The target was a bacterial HEPN domain-containing protein.

Target sequence: MNLTIKGRKRIYLLRTLLEIPKYFLLETKMTYEEFLEESLSKGLLRRQKSDLRAVEKLILRARKDLKTAKANINIDEGIAYTVAYLAMLHAARAFILLKGFRPADGYQHKTVVEFMSHFLGKEFKVIVEQFDRMRRKRNIFTYEIDISISKSEASNALDTATRFVNLIKDIIQKGNPQMEFKF

Starting minibinder sequence: QEEDEDDLTPEEREFFRDLLRIDGPDPEEAAARGLPPSAAELPPPGSPRYRAVLALFRAALRRADQ

Structure prediction before any mutation:
Amino acid sequence: MNLTIKGRKRIYLLRTLLEIPKYFLLETKMTYEEFLEESLSKGLLRRQKSDLRAVEKLILRARKDLKTAKANINIDEGIAYTVAYLAMLHAARAFILLKGFRPADGYQHKTVVEFMSHFLGKEFKVIVEQFDRMRRKRNIFTYEIDISISKSEASNALDTATRFVNLIKDIIQKGNPQMEFKF
Amino acid sequence: QEEDEDDLTPEEREFFRDLLRIDGPDPEEAAARGLPPSAAELPPPGSPRYRAVLALFRAALRRADQ
């Protein structure tokens, strides 16, 4: 490592890495370490001591959200869609808390999706992209009441949310075998 | 009173506020439109969105109790 203590050289090296990564990010993804450093420095993410009880409560909350979404699927597709999305959000927040972080107020939804994209690995790219699409559509829908959600869209959203919550629960359990919860 | 969140439990109120919240535009989208970056918004009590979402939220809770 060439970071001898010349504060100007260390800062220059860090700036060079950050400036060059703009091209690098167009060709390769930002590392999770770079994402964390930037998100923390911008105040989008905060460090939070992990609490397994709080993690479990968020997963159980996500399960309750799925029940609520299912209860509304044939009555109000927009609400069912939005609540299915919130189940995913709460499960993702459980994962983020397990990793020792929380999203800062005002940036929760976007930051949560970006966190998941960096930390779940490439084999989960499709479901994380579905999460992001649902985040954007839910934002538009809940603001513009006249935009409708079809029953097919709501059903697909509930299925996606169910798979995502189960995926997150399984990852958390695999890394923490002392946590045994049933869905 | 059905026009505010005071009769909701703390858990229900948190859920309602999550449903109510509006994200700001993504940074790439804001830049493309020449818009300033913005944080998420929580519509105030009494606004049209607040009332609409609260009414829908209460209906959803009632269905989930079946």

All structures and changes in binding described here were predicted by a computational model, not measured.

## Variant 1

Asp18Met+Asp23Gln+Arg63Thr underperformed the starting design in silico, leaving that design as the parent. Binder Asp18 in helix 2 had hydrogen-bonded to target His90, loop residue Asp23 had formed a salt bridge with target Arg135, and Arg63 in helix 4 had rested against target Asn72 and Ile75. The variant could not be placed reliably on the target, and no single edit could be blamed.

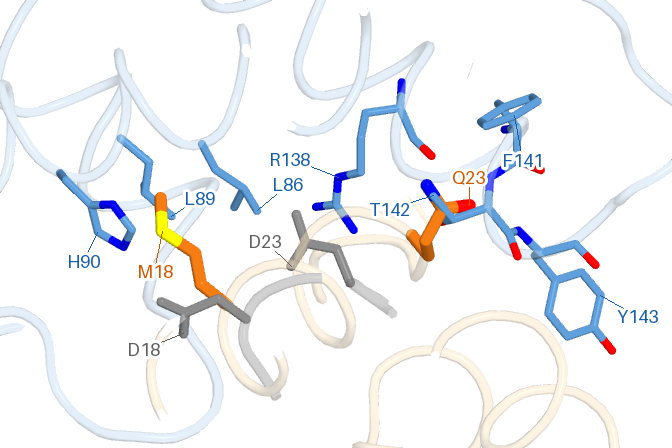
Asp18Met and Asp23Gln overlaid on the parent's pose, with old side chains in gray, new ones in orange and target residues, including Leu86, His90 and Arg138, in blue. The close-ups each come from a single predicted structure, whose polar contacts are dashed; the text counts only contacts that most of the models share.

## Variant 2

The loop edit Ala40Ser was predicted to be tolerated, with little change in affinity, and was not kept. Binder Ala40 had shared a backbone hydrogen bond with target Gly106, whereas serine bonded to the backbones of both Gly106 and Tyr107. A small polar residue apparently fitted here without adding any advantage.

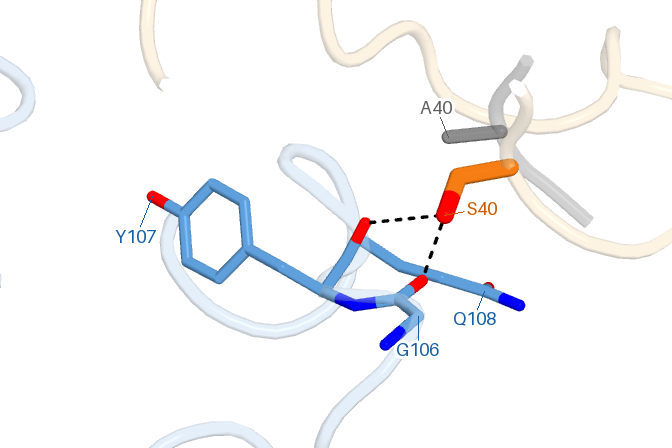
Ala40Ser beside target Gly106, Tyr107 and Gln108.

## Variant 3

With Ala40Leu, predicted affinity fell, and the parent was retained. No dependable binding mode emerged to show what became of the hydrogen bond to target Gly106. Since serine had been accepted, this close approach to the target backbone may have left room only for small side chains.

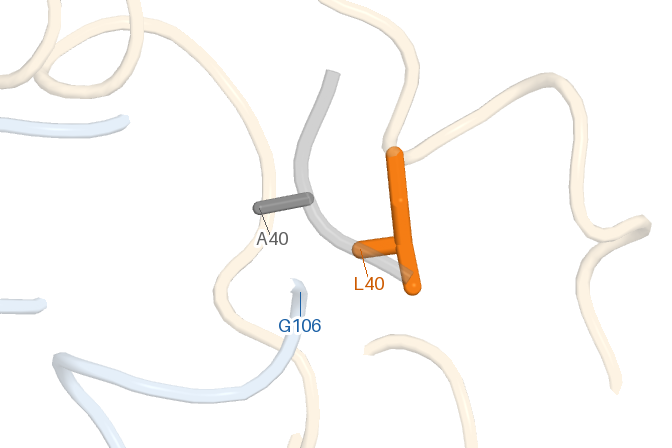
Ala40Leu overlaid on the parent's pose near target Gly106.

## Variant 4

Arg21Thr+Gly24Ser+Arg49Gln performed about as well as the parent in silico and was not carried forward. In the binder loop, Arg21 had only grazed target His109 and Arg138, while Thr21 hydrogen-bonded to Arg138 through its backbone. Ser24 brushed target Tyr107, where glycine had lacked a stable partner. In helix 4, Gln49 gave up the arginine's contacts with target Thr142 and Tyr143. The binder shifted and its Ala64 reached target Lys67, so gains and losses may have cancelled.

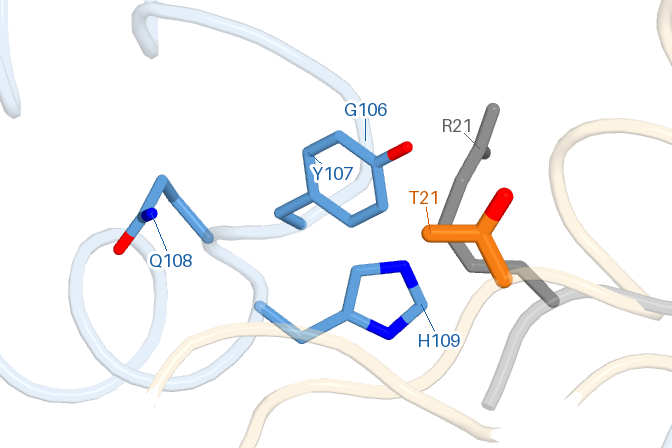
Arg21Thr with target Gly106, Tyr107, Gln108 and His109.

## Variant 5

The calculation disfavored Phe15Tyr+Ala52Thr, and both edits were dropped. Binder Phe15 in helix 2 had lain against target Asp65, Val83 and Leu86, and Ala52 in helix 4 had lightly touched target Ile145. Each edit added bulk and a hydroxyl group that may have been hard to accommodate, but the modelled complex was too uncertain to show this.

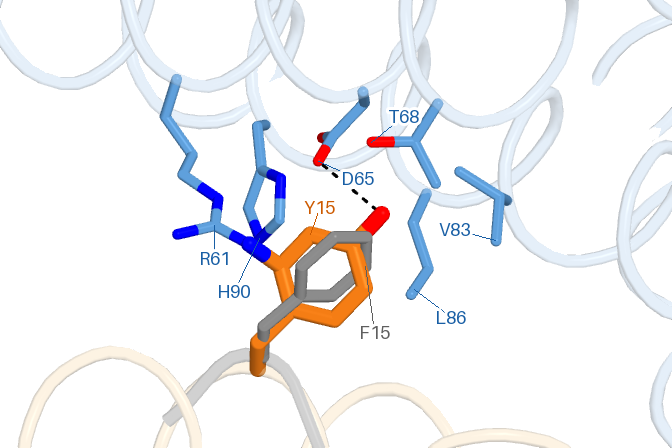
Phe15Tyr among target Arg61, Asp65, Val83 and Leu86.

## Variant 6

Leu56Arg, in helix 4, was predicted to be advantageous, and this variant became the parent. The leucine had contacted target Ile79. Arginine kept that contact, reached target Phe141 and formed a salt bridge with target Asp76. Its long aliphatic stem probably stood in for leucine while its tip supplied a complementary charge. The gain came although binder Glu14 lost its salt bridge to target Arg61 and binder Asp26 its packing against target Lys110.

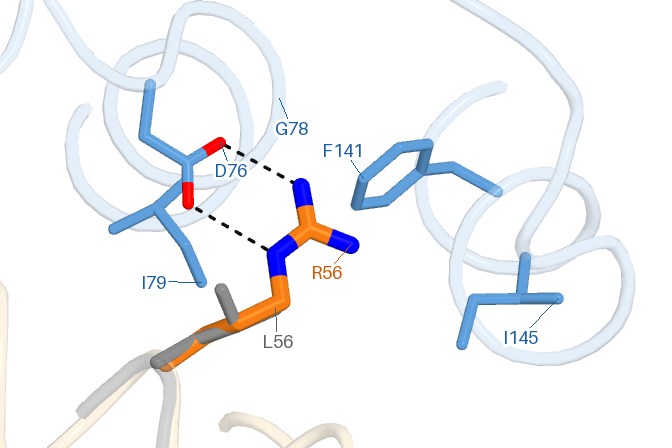
Leu56Arg with target Asp76, Ile79 and Phe141.

## Variant 7

Gly24Leu+Ala40Phe+Arg63Ile was strongly disfavored by the calculation and was discarded. In the parent, loop residues Gly24 and Ala40 had just skimmed target Gln108 and Tyr107, respectively. Binder Arg63 had hydrogen-bonded to target Asn72 and leaned on target Ile75. No reliable complex was obtained. Crowding by Phe40 would agree with the Ala40Leu result, although isoleucine also lacked the polar tip of Arg63, and the effects were not separated.

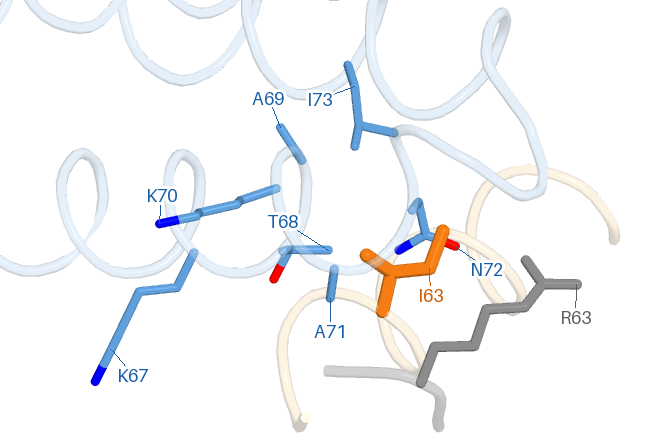
Arg63Ile overlaid on the parent's pose near target Thr68, Ala71 and Asn72.

## Variant 8

Asp18Ser alone made predicted affinity fall sharply, so the parent stood. Binder Asp18 had made a hydrogen bond to target His90 and a salt bridge to target Arg93, and the variant had no well-defined placement. Serine, being short and uncharged, probably could neither preserve these interactions nor replace them with nonpolar contact.

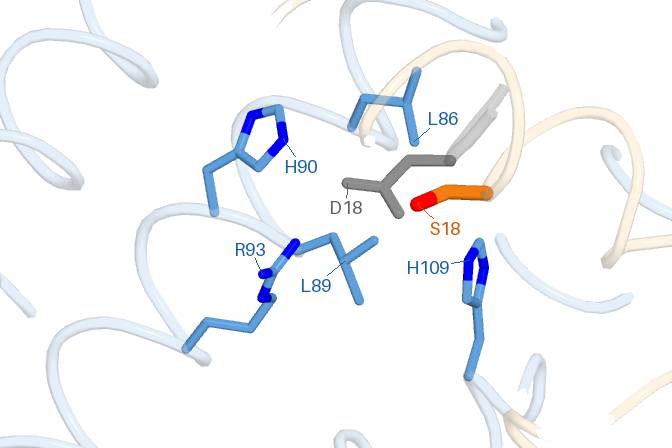
Asp18Ser overlaid on the parent's pose near target Leu86, His90 and Arg93.

## Variant 9

Near the end of helix 4, Ala64Tyr was predicted to be severely damaging and was not kept. The alanine had sat against target Thr68. A large aromatic ring may not have fitted where a methyl group sufficed, although the variant's position was too uncertain to confirm a clash.

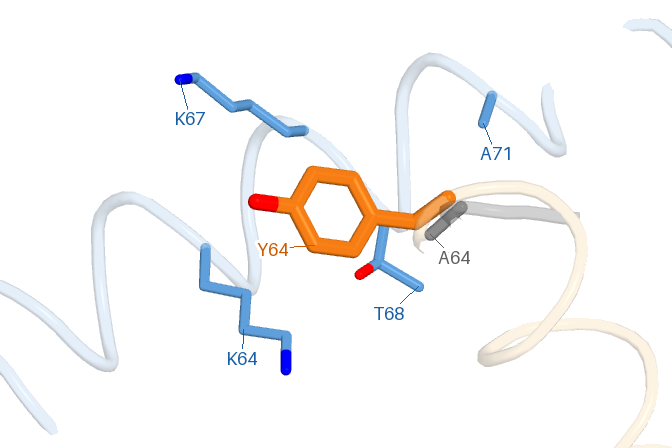
Ala64Tyr beside target Lys64, Lys67, Thr68 and Ala71.

## Variant 10

Leu19Arg+Glu41Lys+Ala60Glu underperformed by a wide margin in silico, leaving the parent unchanged. Binder Leu19 in helix 2 had nestled against target Thr82 and Leu86, loop residue Glu41 had grazed target Tyr143, and the backbone of Ala60 in helix 4 had hydrogen-bonded to target Asn72. The new contacts could not be assigned. Placing a charge in the largely nonpolar site of Leu19 was a plausible cost, but all three edits altered charge.

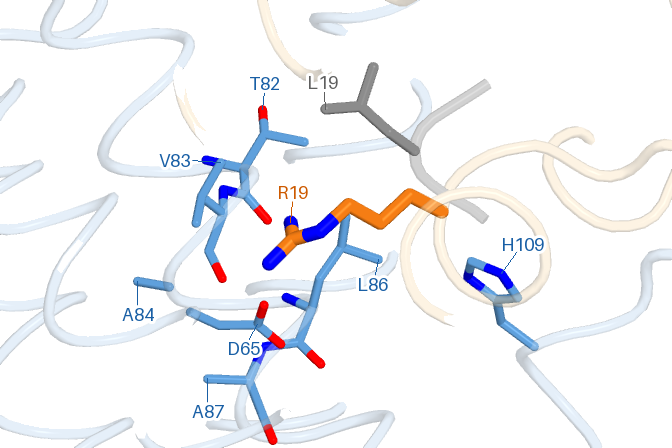
Leu19Arg overlaid on the parent's pose near target Thr82, Val83 and Leu86.

## Variant 11

For Leu19Met+Arg21Gln+Arg63Pro, predicted affinity fell steeply, and the edits were set aside. In the parent, Leu19 had contacted target Thr82 and Leu86, the Arg21 backbone had bonded to target Arg138, and Arg63 had engaged target Asn72 and Ile75. The variant gave no trustworthy binding mode. Proline may have disrupted helix 4 as well as removing the arginine's contacts, though its share of the loss was unknown.

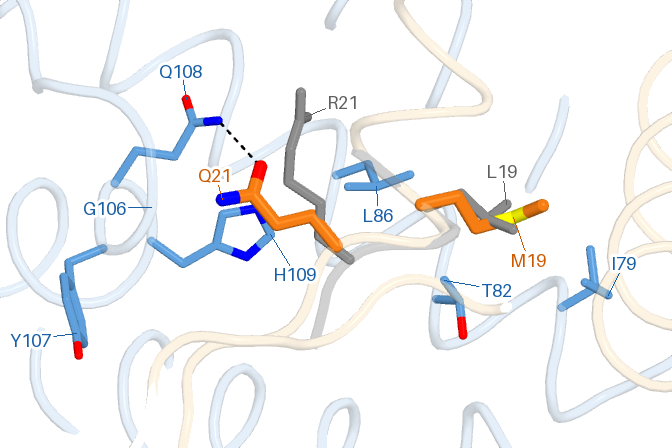
Leu19Met and Arg21Gln with target Thr82, Leu86, Gly106 and His109.

## Variant 12

Arg21Tyr+Arg49Gln outperformed the parent in silico and replaced it. Binder position 21 exchanged a backbone hydrogen bond to target Arg138 for packing against target Asn139. Gln49 again lost the arginine's contacts with target Thr142 and Tyr143. As the binder moved, its Glu11 switched salt bridges from target Arg61 to Lys64, and its Glu14 paired with Arg61. Arg49Gln had also appeared in the neutral variant 4, which suggested that the broad tyrosine ring helped, but the backgrounds differed and neither edit was isolated.

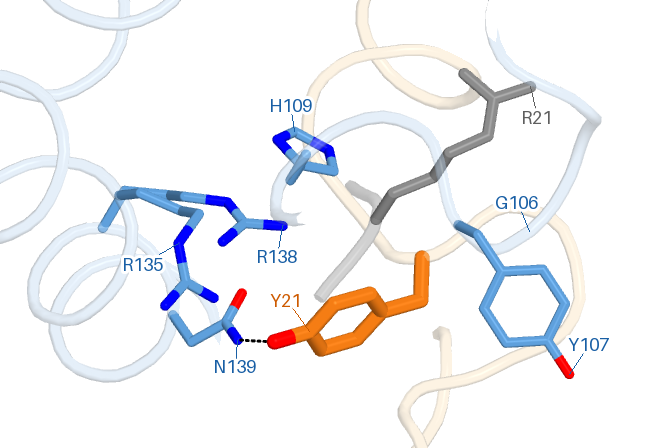
Arg21Tyr with target Gly106, His109, Arg138 and Asn139.

## Variant 13

Phe15Ser was favored by the calculation and was carried forward. Phenylalanine had by then packed only against target Leu86, whereas serine hydrogen-bonded to target Arg61. The binder repositioned, bringing its Asp18 against target Leu89 and its Leu20 backbone into a hydrogen bond with target Tyr143, while its Glu11 lost the salt bridge to target Lys64. A small polar residue may have let helix 2 settle in a way that phenylalanine or tyrosine could not.

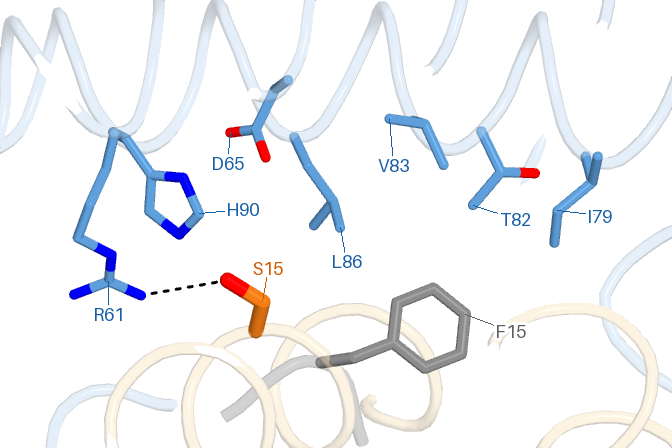
Phe15Ser among target Arg61, Asp65, Val83 and Leu86.

## Variant 14

Leu19Trp was predicted to be damaging and was not adopted. Tryptophan kept the leucine's contacts with target Thr82, Leu86 and Arg138 and added Ile79 and Val83. Binder Arg56 also gained contact with target Ile79, but binder Ala60 lost it, and binder Leu20 no longer packed against target Tyr143. The larger ring may thus have won its contacts at the expense of the surrounding fit.

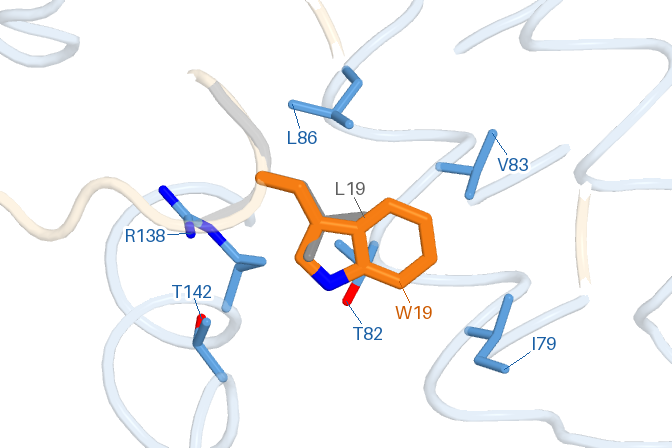
Leu19Trp with target Ile79, Thr82, Val83 and Leu86.

## Variant 15

With Asp18Thr+Gly24Pro+Glu41Tyr, predicted affinity rose, and all three edits were kept. Binder Asp18 had engaged target Leu89, His90 and Arg93. Thr18 instead lay against target Leu86 and His109 and bonded to His109 through its backbone, while binder Glu14 took over the salt bridge to Arg93. This compensation and threonine's extra methyl group might explain the contrast with Asp18Ser, which was tried in an earlier pose.

In the binder loop, Tyr41 packed against target Tyr143, where glutamate had made no lasting contact, although binder Leu20 lost its packing on that ring. Neither Gly24 nor Pro24 held a steady contact with the target. The gain could not be assigned to any one edit.

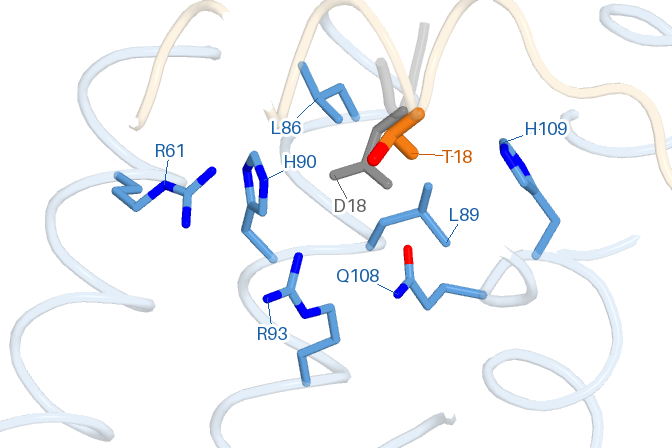
Asp18Thr with target Leu86, His90, Arg93 and His109.

## The final design and what the predictions favored

Variant 15 was the best design overall and far outperformed the start in silico, with a confidently predicted interface. It carried Phe15Ser+Asp18Thr+Arg21Tyr+Gly24Pro+Glu41Tyr+Arg49Gln+Leu56Arg.

Final sequence: QEEDEDDLTPEERESFRTLLYIDPPDPEEAAARGLPPSAAYLPPPGSPQYRAVLARFRAALRRADQ

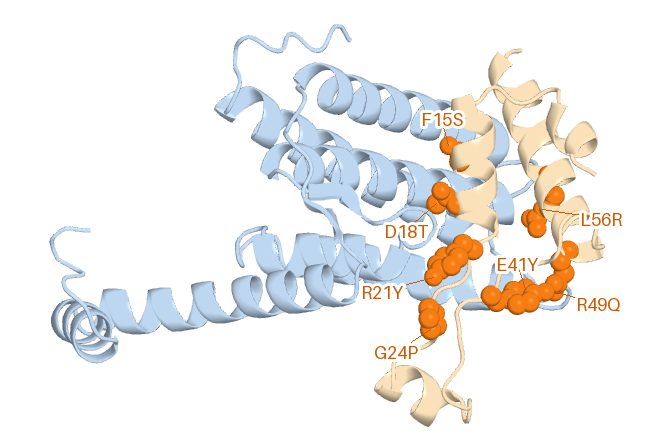
The whole final complex, with the target in pale blue, the binder in pale orange and side chains that differ from the start as orange spheres.

Along binder helix 2, the predictions favored acidic residues beside a compact packing surface. Glu12 and Glu14 paired with target Lys64, Arg61 and Arg93, and a small hydrogen-bonding residue suited position 15. Leucine at 19 fitted target Thr82 and Leu86. Position 18 appeared to need either aspartate's polar bonds or threonine's packing.

In the binder loops, Asp23 and Asp26 complemented target Arg135 and Lys110, and an aromatic residue at 21 lay against target Gly106 and His109. Target Tyr143 was a hub for packing, surrounded by binder Ile22, Tyr41 and Pro43 together with Gln49 and Val53 of helix 4. Several of these positions were never varied, so their roles rested on the modelled structure alone. Further along helix 4, the calculation favored arginine at 56, which served both target Asp76 and Ile79, and small residues remained at 60 and 64, with Arg63 against target Asn72 and Ile75.

Single edits argued against leucine at binder position 40, tyrosine at 64, tryptophan at 19 and serine at 18. Adding charge at 19 or 60 and replacing Arg63 were also disfavored by the calculation, but only in combination with other edits, so those warnings were less certain.